Substitutions in a nanobody against a Bacteroidota four helix bundle protein

The target is a four helix bundle protein from Bacteroidota, possibly a single domain of it: MAKDYKELKIWQQAMDLVLMVYKATGNMPREENYGLTNQIRRAAVSIPSNIAEGESRGTKEFIQFLKIVQGSMAELETQLILTSRLNMIETNKVEDIIDFMTGVKKQTYNLINKLSKKL

The starting nanobody, numbered sequentially along its chain rather than by an antibody scheme: QVQLVESGGGSVQAGGSLRLSCVASGDTFSNLSSGWFRQAPGKEREGVAALNKVDSDTYYADSVKGRFTVSLDNAKNTVYLQMNSLKPEDTALYYCAASERYLQKYFPPEEYQYWGQGTQVTVSA

In silico complex, binder last:
Amino acid sequence: MAKDYKELKIWQQAMDLVLMVYKATGNMPREENYGLTNQIRRAAVSIPSNIAEGESRGTKEFIQFLKIVQGSMAELETQLILTSRLNMIETNKVEDIIDFMTGVKKQTYNLINKLSKKL
Amino acid sequence: QVQLVESGGGSVQAGGSLRLSCVASGDTFSNLSSGWFRQAPGKEREGVAALNKVDSDTYYADSVKGRFTVSLDNAKNTVYLQMNSLKPEDTALYYCAASERYLQKYFPPEEYQYWGQGTQVTVSA
């Protein structure tokens, strides 16, 4: 049913990650609205989106979508570090988000391994 | 499963102070958002103060802003509500609540999955 991915802890945590990213990027320079802010928010939104899409498919497809999620988390992390180095977001706020995302990364990795054993 | 136990309620005179405590077991408050709610007789339960997970963002009802402070002691896994300058209208049963989610709205009760039993605060004129 439509609720299967909504019960996944990884999806729920990814949704929290998006909310944290939108809050942290809310005070970025306005000239970045169509630049770095937009890129960061797209990378963040893709994480729960790809979890949901992958879960609705077979096991091989779910693994491939979770690998896309891993790529999106690396992209997001890079862009957040960049905001800190450009003094657009305070370093401690970026670190809070990255620390939280480390939990999502570990769960994504563990889920990929679990699913791979079913093949 | 998360369990919340409140303490620190009691009777005080107007202008006094109390500190409520909420101890969590089953999970750590660093993974949870927390809120304090209150319900006076004949009234609906209302949000008082909240603390978001991860970034520790706080939010207060207008009626308590400047008088109440929410805080977290990670070492004791305890959330506090420091209540100063208490008024008779603060008399209520106070509930600790916790959520597994990062909160966008702090006071809808449906955002919170775990609730304590409540502790009574009575403020005499």

Nothing here was measured: all structures and effects on binding are a model's predictions.

Design 1 makes the substitution D55Y in the nanobody's CDR2 loop. How does an aromatic ring fare in place of an acid?

Result: Predicted binding is much weaker. Binder D55 forms a salt bridge with target K23, whereas the tyrosine variant cannot be placed reliably on the target. Tyrosine gives up the negative charge and adds considerable bulk, and either could be responsible. The starting design remains the incumbent, the best so far and the base for the next design.

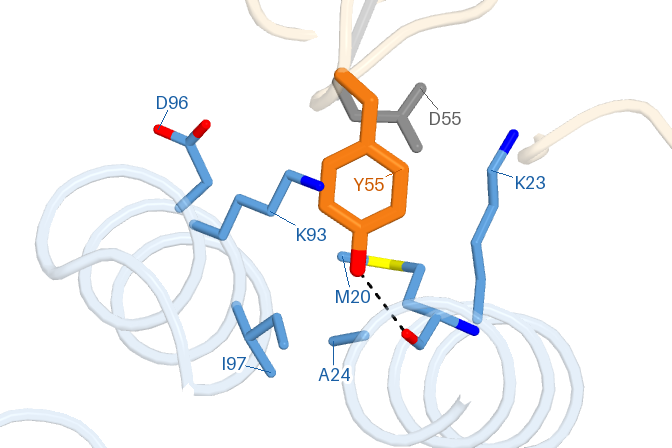
D55Y is shown near target M20, K23, K93 and I97, with the old side chain in gray, the new one in orange and target residues in blue. These views use one predicted model apiece and draw its polar contacts as dashes; a bond that most other predictions lack is treated as absent in the text.

Design 2 combines V54Y in CDR2 with Y102H in CDR3. What happens when one side chain grows and another shrinks?

Result: Predicted affinity is far lower. In the incumbent, binder V54 rests against target M20, D96 and F100. Binder Y102 lies across target D16, L19, M20 and K23, with a backbone hydrogen bond to D16 and a hydrogen bond to K23. The variant has no dependable binding geometry. Tyrosine may crowd the valine's site, and histidine offers less nonpolar surface than Y102, but their effects cannot be separated. Neither is kept.

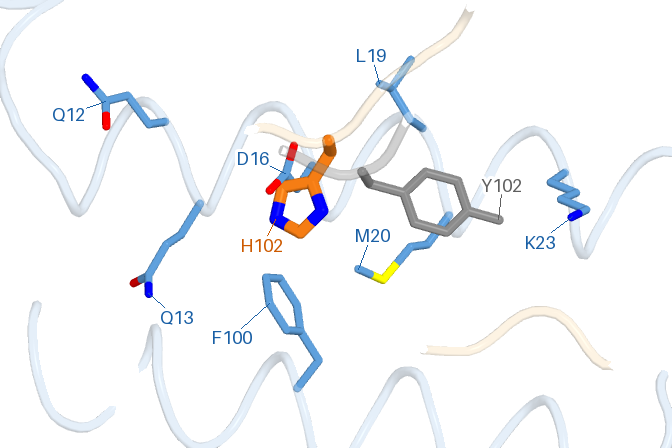
Y102H is shown near target D16, L19, M20 and K23, with the variant laid onto the earlier design's pose.

Design 3 pairs K53N in CDR2 with Y102W. What comes of a neutral amide at one position and a larger ring at the other?

Result: The pair is computed to be highly unfavorable, and the model settles on no clear complex. Asparagine cannot reproduce the salt bridge from binder K53 to target D16. Tryptophan keeps position 102 aromatic, but it is wider than tyrosine and lacks its hydroxyl. Either change could explain the loss, and the incumbent stays.

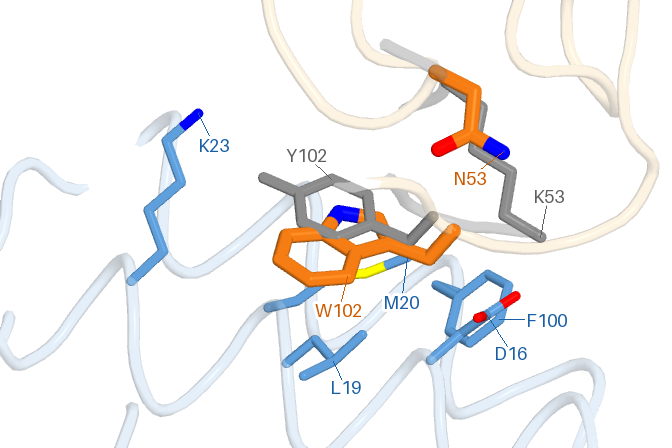
Y102W and K53N are shown near target D16, L19, M20 and K23, with the variant laid onto the earlier design's pose.

Design 4 introduces D55L alone. How does an aliphatic side chain compare with the aspartate?

Result: Predicted affinity is higher. The salt bridge to target K23 is gone, and binder L55 instead nestles against target M20, K23, K93 and I97. Methionine, isoleucine and the hydrocarbon stems of lysines make a surface that plausibly suits leucine.

Other contacts shift too. Binder Y59 gains a hydrogen bond to target K23, and binder R101 now meets target D16 and forms a salt bridge with it. Binder D57 loses its salt bridge to target K23, and binder Y102 no longer leans on that lysine. The gain may therefore reflect the whole rearrangement. This design becomes the incumbent, and L55 is carried forward.

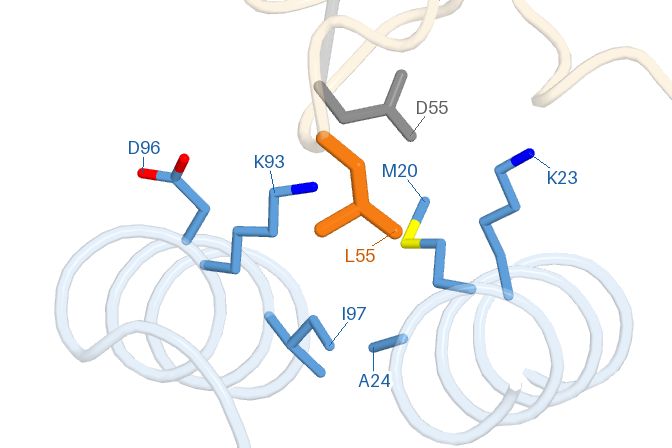
D55L is shown among target M20, K23, K93 and I97.

Design 5 makes two CDR3 substitutions, Y102R and Q104N. What do a positive charge and a shorter amide do?

Result: Together they are predicted to diminish binding sharply. Binder Y102 covers target D16, L19 and M20, while binder Q104 only grazes target L19. Arginine might seem a natural partner for the aspartate, but the variant's placement is too uncertain to show any such pairing. Losing the tyrosine is the likelier cause, given its broader contact, although this pair cannot establish that. Both are dropped.

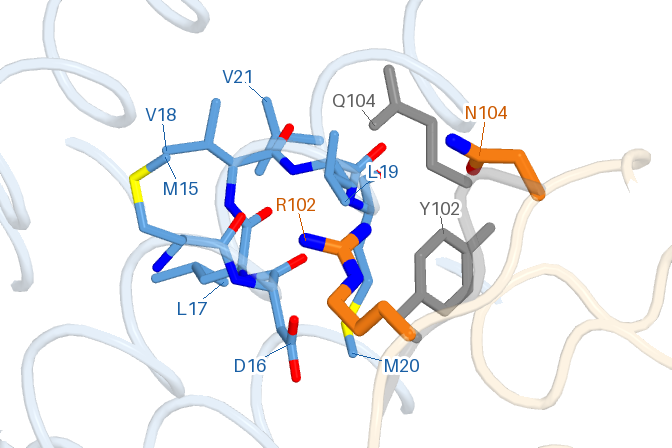
Y102R and Q104N are shown near target D16, L19 and M20, with the variant laid onto the earlier design's pose.

Design 6 carries R101K in CDR3. Are two positively charged residues interchangeable here?

Result: Predicted binding is far weaker. Binder R101 both lies against target D16 and forms a salt bridge with it, and with lysine the model loses confidence in the complex. Arginine's flat guanidinium group reaches farther and offers more hydrogen bond donors than lysine's amine, so geometry may matter as well as charge. R101 stays.

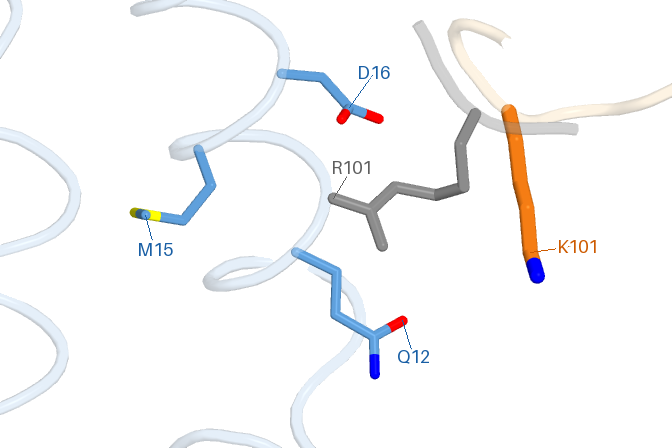
R101K is shown beside target Q12, M15 and D16.

Design 7 joins V54L with Y102D. How do a longer aliphatic residue and a small acid fare?

Result: This combination is expected to hurt greatly, and it yields no trustworthy docking. Leucine keeps the nonpolar character of binder V54 but may fit differently against target M20, D96 and F100. Aspartate at 102 removes the ring from target L19 and M20 and could be repelled by target D16. Neither effect is isolated, and the incumbent is unchanged.

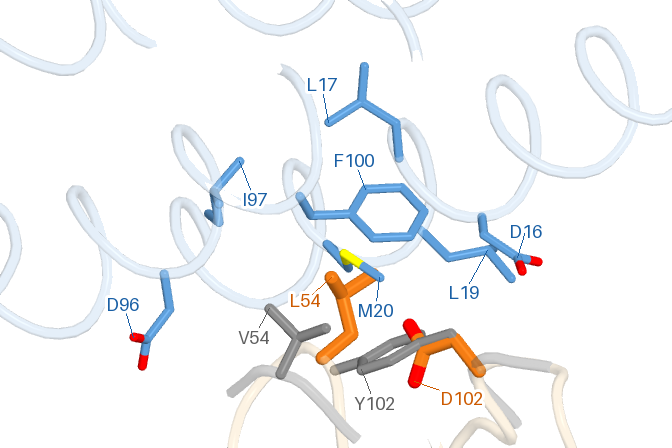
V54L and Y102D are shown near target D16, L19, M20 and F100, with the variant laid onto the earlier design's pose.

Design 8 combines L55Y with E100L in CDR3. What follows from a ring at 55 and a nonpolar residue at 100?

Result: Predicted affinity is much lower, with no well-defined complex. Binder E100 makes only glancing contact with target K9 and D16, whereas binder L55 is closely engaged with target M20, K23, K93 and I97. Tyrosine at 55 also fared poorly in design 1, which suggests that the ring fits badly, though E100L may contribute. Neither is retained.

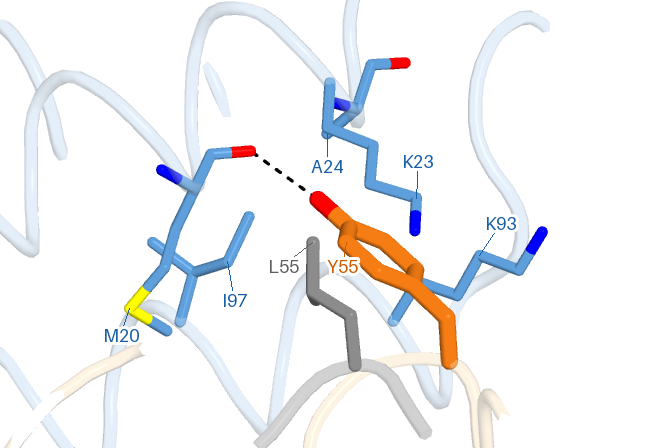
L55Y is shown near target M20, K23, K93 and I97.

Design 9 changes two CDR2 residues, D57T and Y59L. How does the nanobody respond to new side chains around target K23?

Result: The changes are computed to be strongly unfavorable. Binder D57 rests against target K23 and binder Y59 hydrogen bonds to it, but the variant's position on the target is unresolved. Threonine removes a negative charge near the lysine, and leucine has no hydroxyl to offer it. Which matters more is unknown, and both are discarded.

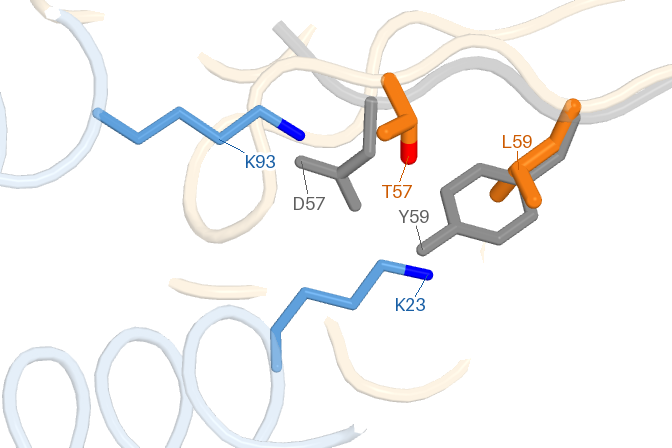
D57T and Y59L are shown with target K23 and K93, with the variant laid onto the earlier design's pose.

Design 10 makes the single substitution D57W. What does a large aromatic residue do next to that lysine?

Result: Predicted binding is much weaker. The contact between binder D57 and target K23 gives way to a complex the model cannot define. Tryptophan can lie along a lysine's stem, but here its bulk or the loss of the aspartate may disturb the loop. D57 stays.

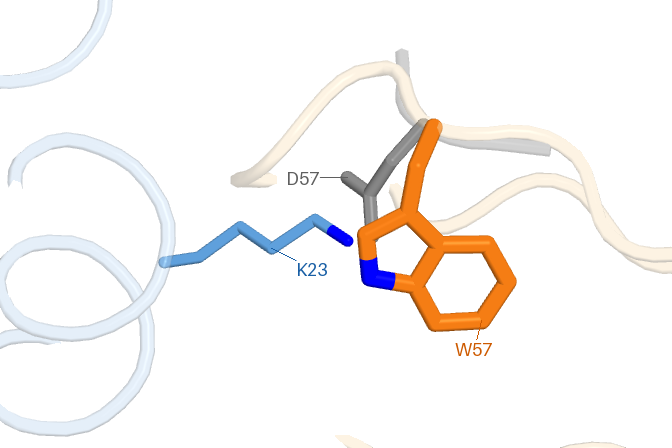
D57W is shown beside target K23, with the variant laid onto the earlier design's pose.

Design 11 pairs L55F with D57I. What happens when CDR2 becomes more hydrophobic?

Result: The pair is predicted to diminish binding greatly, and no reliable arrangement emerges. Phenylalanine may be too bulky for the leucine's place among target M20, K23, K93 and I97, as tyrosine seems to be. Isoleucine also removes the acid beside target K23, so the loss cannot be assigned to either. The incumbent stands.

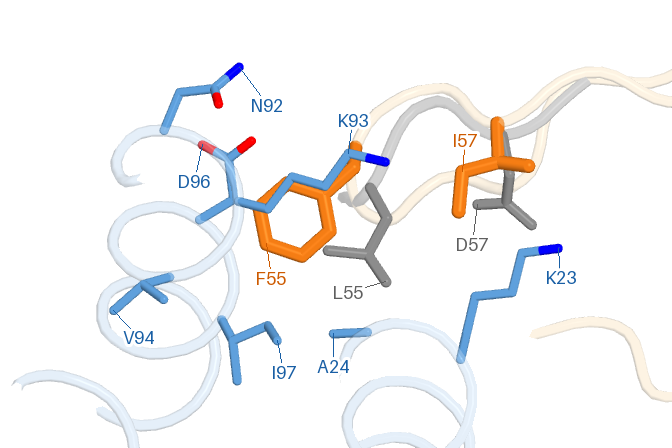
L55F and D57I are shown near target K23, K93 and I97, with the variant laid onto the earlier design's pose.

Design 12 tests Y102R with binder Q104 left in place. How does the arginine do by itself?

Result: Predicted affinity is far lower, again without a credible complex. Y102R is thus enough to produce a loss like that of design 5, leaving the effect of Q104N unknown. A flexible, charged side chain probably cannot cover target D16, L19 and M20 as the tyrosine ring does. Y102 is kept.

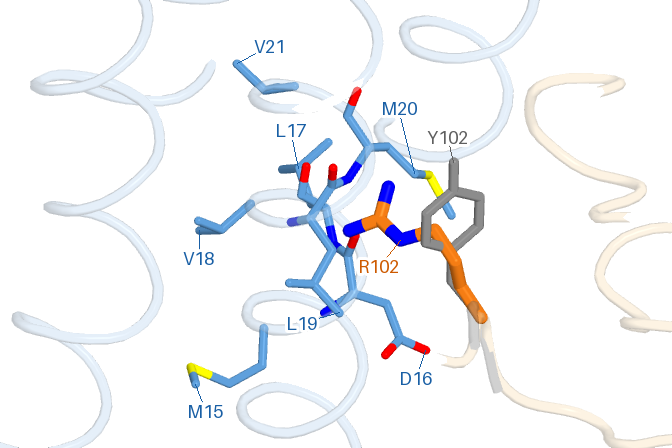
Y102R is shown near target D16, L19 and M20, with the variant laid onto the earlier design's pose.

Design 13 combines Y59D with Q104W. What comes of removing a ring from CDR2 and adding one to CDR3?

Result: Predicted binding is much stronger. Where binder Q104 only brushed target L19, W104 lies against target L19, Y22 and K23. A broad indole ring is well suited to a leucine, an aromatic neighbor and a lysine stem. Binder D59 makes no lasting target contact, so the hydrogen bond from Y59 to target K23 is lost, and binder D57 also leaves that lysine. The contacts point to tryptophan as the source of the gain, but neither substitution is tested alone. Both are carried forward in the new incumbent.

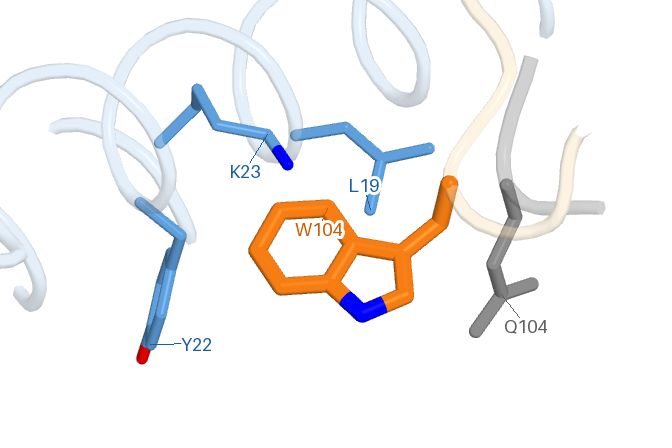
Q104W is shown with target L19, Y22 and K23.

Design 14 introduces L55E. How does an acid at 55 behave in this background?

Result: It is expected to hurt considerably. Binder E55 just skims target D96, abandoning the leucine's contacts with target M20, K23, K93 and I97. The interface shifts: binder K53 meets target M20, and binder S56 touches target K93 and makes a backbone hydrogen bond to target D96. Meanwhile binder V54 leaves target M20, and binder R101 loses its contact and salt bridge with target D16. The new contacts apparently cannot offset these losses, so L55 stays.

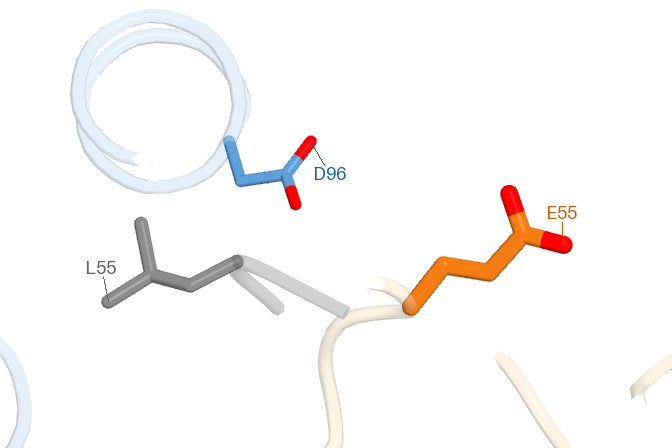
L55E is shown near target D96, with the old binder laid onto the new pose.

Design 15 makes the substitution L55I. Does it matter which isomer occupies the position?

Result: Isoleucine is computed to be very unfavorable. Binder I55 retains none of the leucine's contacts and has only a faint one with target D96. The two residues match in size and are similarly hydrophobic, so shape is the likely difference: isoleucine branches closer to the backbone, which may alter the loop or misdirect the side chain. The incumbent holds.

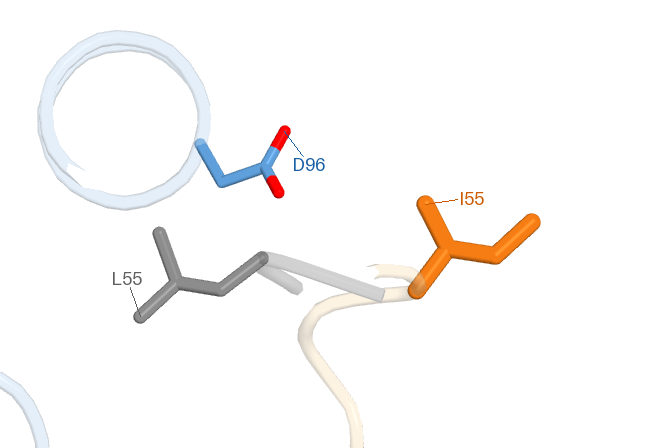
L55I is shown near target D96, with the old binder laid onto the new pose.

Design 16 combines V54F with Y102H. How do phenylalanine and histidine fare at these positions?

Result: Predicted affinity is much lower, and the binding geometry is uncertain. Phenylalanine could in principle stack with target F100, but it may overfill the space binder V54 occupies beside target M20 and D96. Histidine probably covers target L19 and M20 less well than tyrosine. As in design 2, the effects are entangled, and neither substitution is kept.

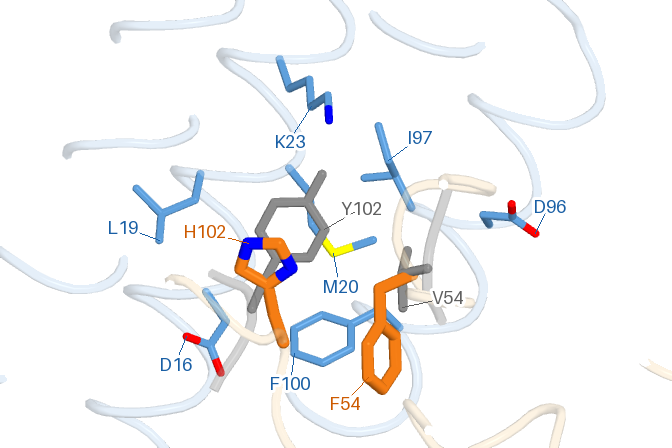
Y102H and V54F are shown near target D16, L19, M20, D96 and F100.

The best overall is design 13, which carries D55L, Y59D and Q104W. Its predicted binding is much stronger than the starting nanobody's, and the model is confident in its interface.

Its sequence is: QVQLVESGGGSVQAGGSLRLSCVASGDTFSNLSSGWFRQAPGKEREGVAALNKVLSDTDYADSVKGRFTVSLDNAKNTVYLQMNSLKPEDTALYYCAASERYLWKYFPPEEYQYWGQGTQVTVSA

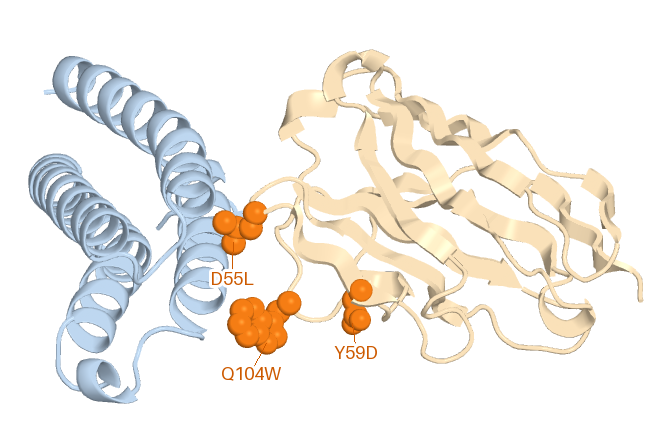
The whole final complex is shown with the target in pale blue, the binder in pale orange and the side chains that differ from the start as orange spheres.

What does this target want from a binder? The predictions favor closely fitted nonpolar contacts on its helices, with a charged anchor at target D16. In CDR2, they favor leucine at 55 against target M20, K23, K93 and I97, and the compact V54 against target M20, D96 and F100, though V54 is never varied alone. In CDR3, they favor arginine at 101, which forms a salt bridge with target D16 and a hydrogen bond with target Q12, and tyrosine at 102, which covers target D16, L19 and M20 and makes a backbone hydrogen bond to D16. They also favor tryptophan at 104 against target L19, Y22 and K23, with the caveat that it arrives together with Y59D.

The predictions argue against aromatic residues, glutamate or isoleucine at binder position 55, tryptophan at 57, lysine at 101 and arginine at 102. Every design that enlarges binder V54 or replaces Y102 or D57 fares much worse, although most contain a second substitution. Even conservative swaps are expected to be costly at 55 and 101, which suggests that matching a side chain's shape matters here as much as matching its chemistry.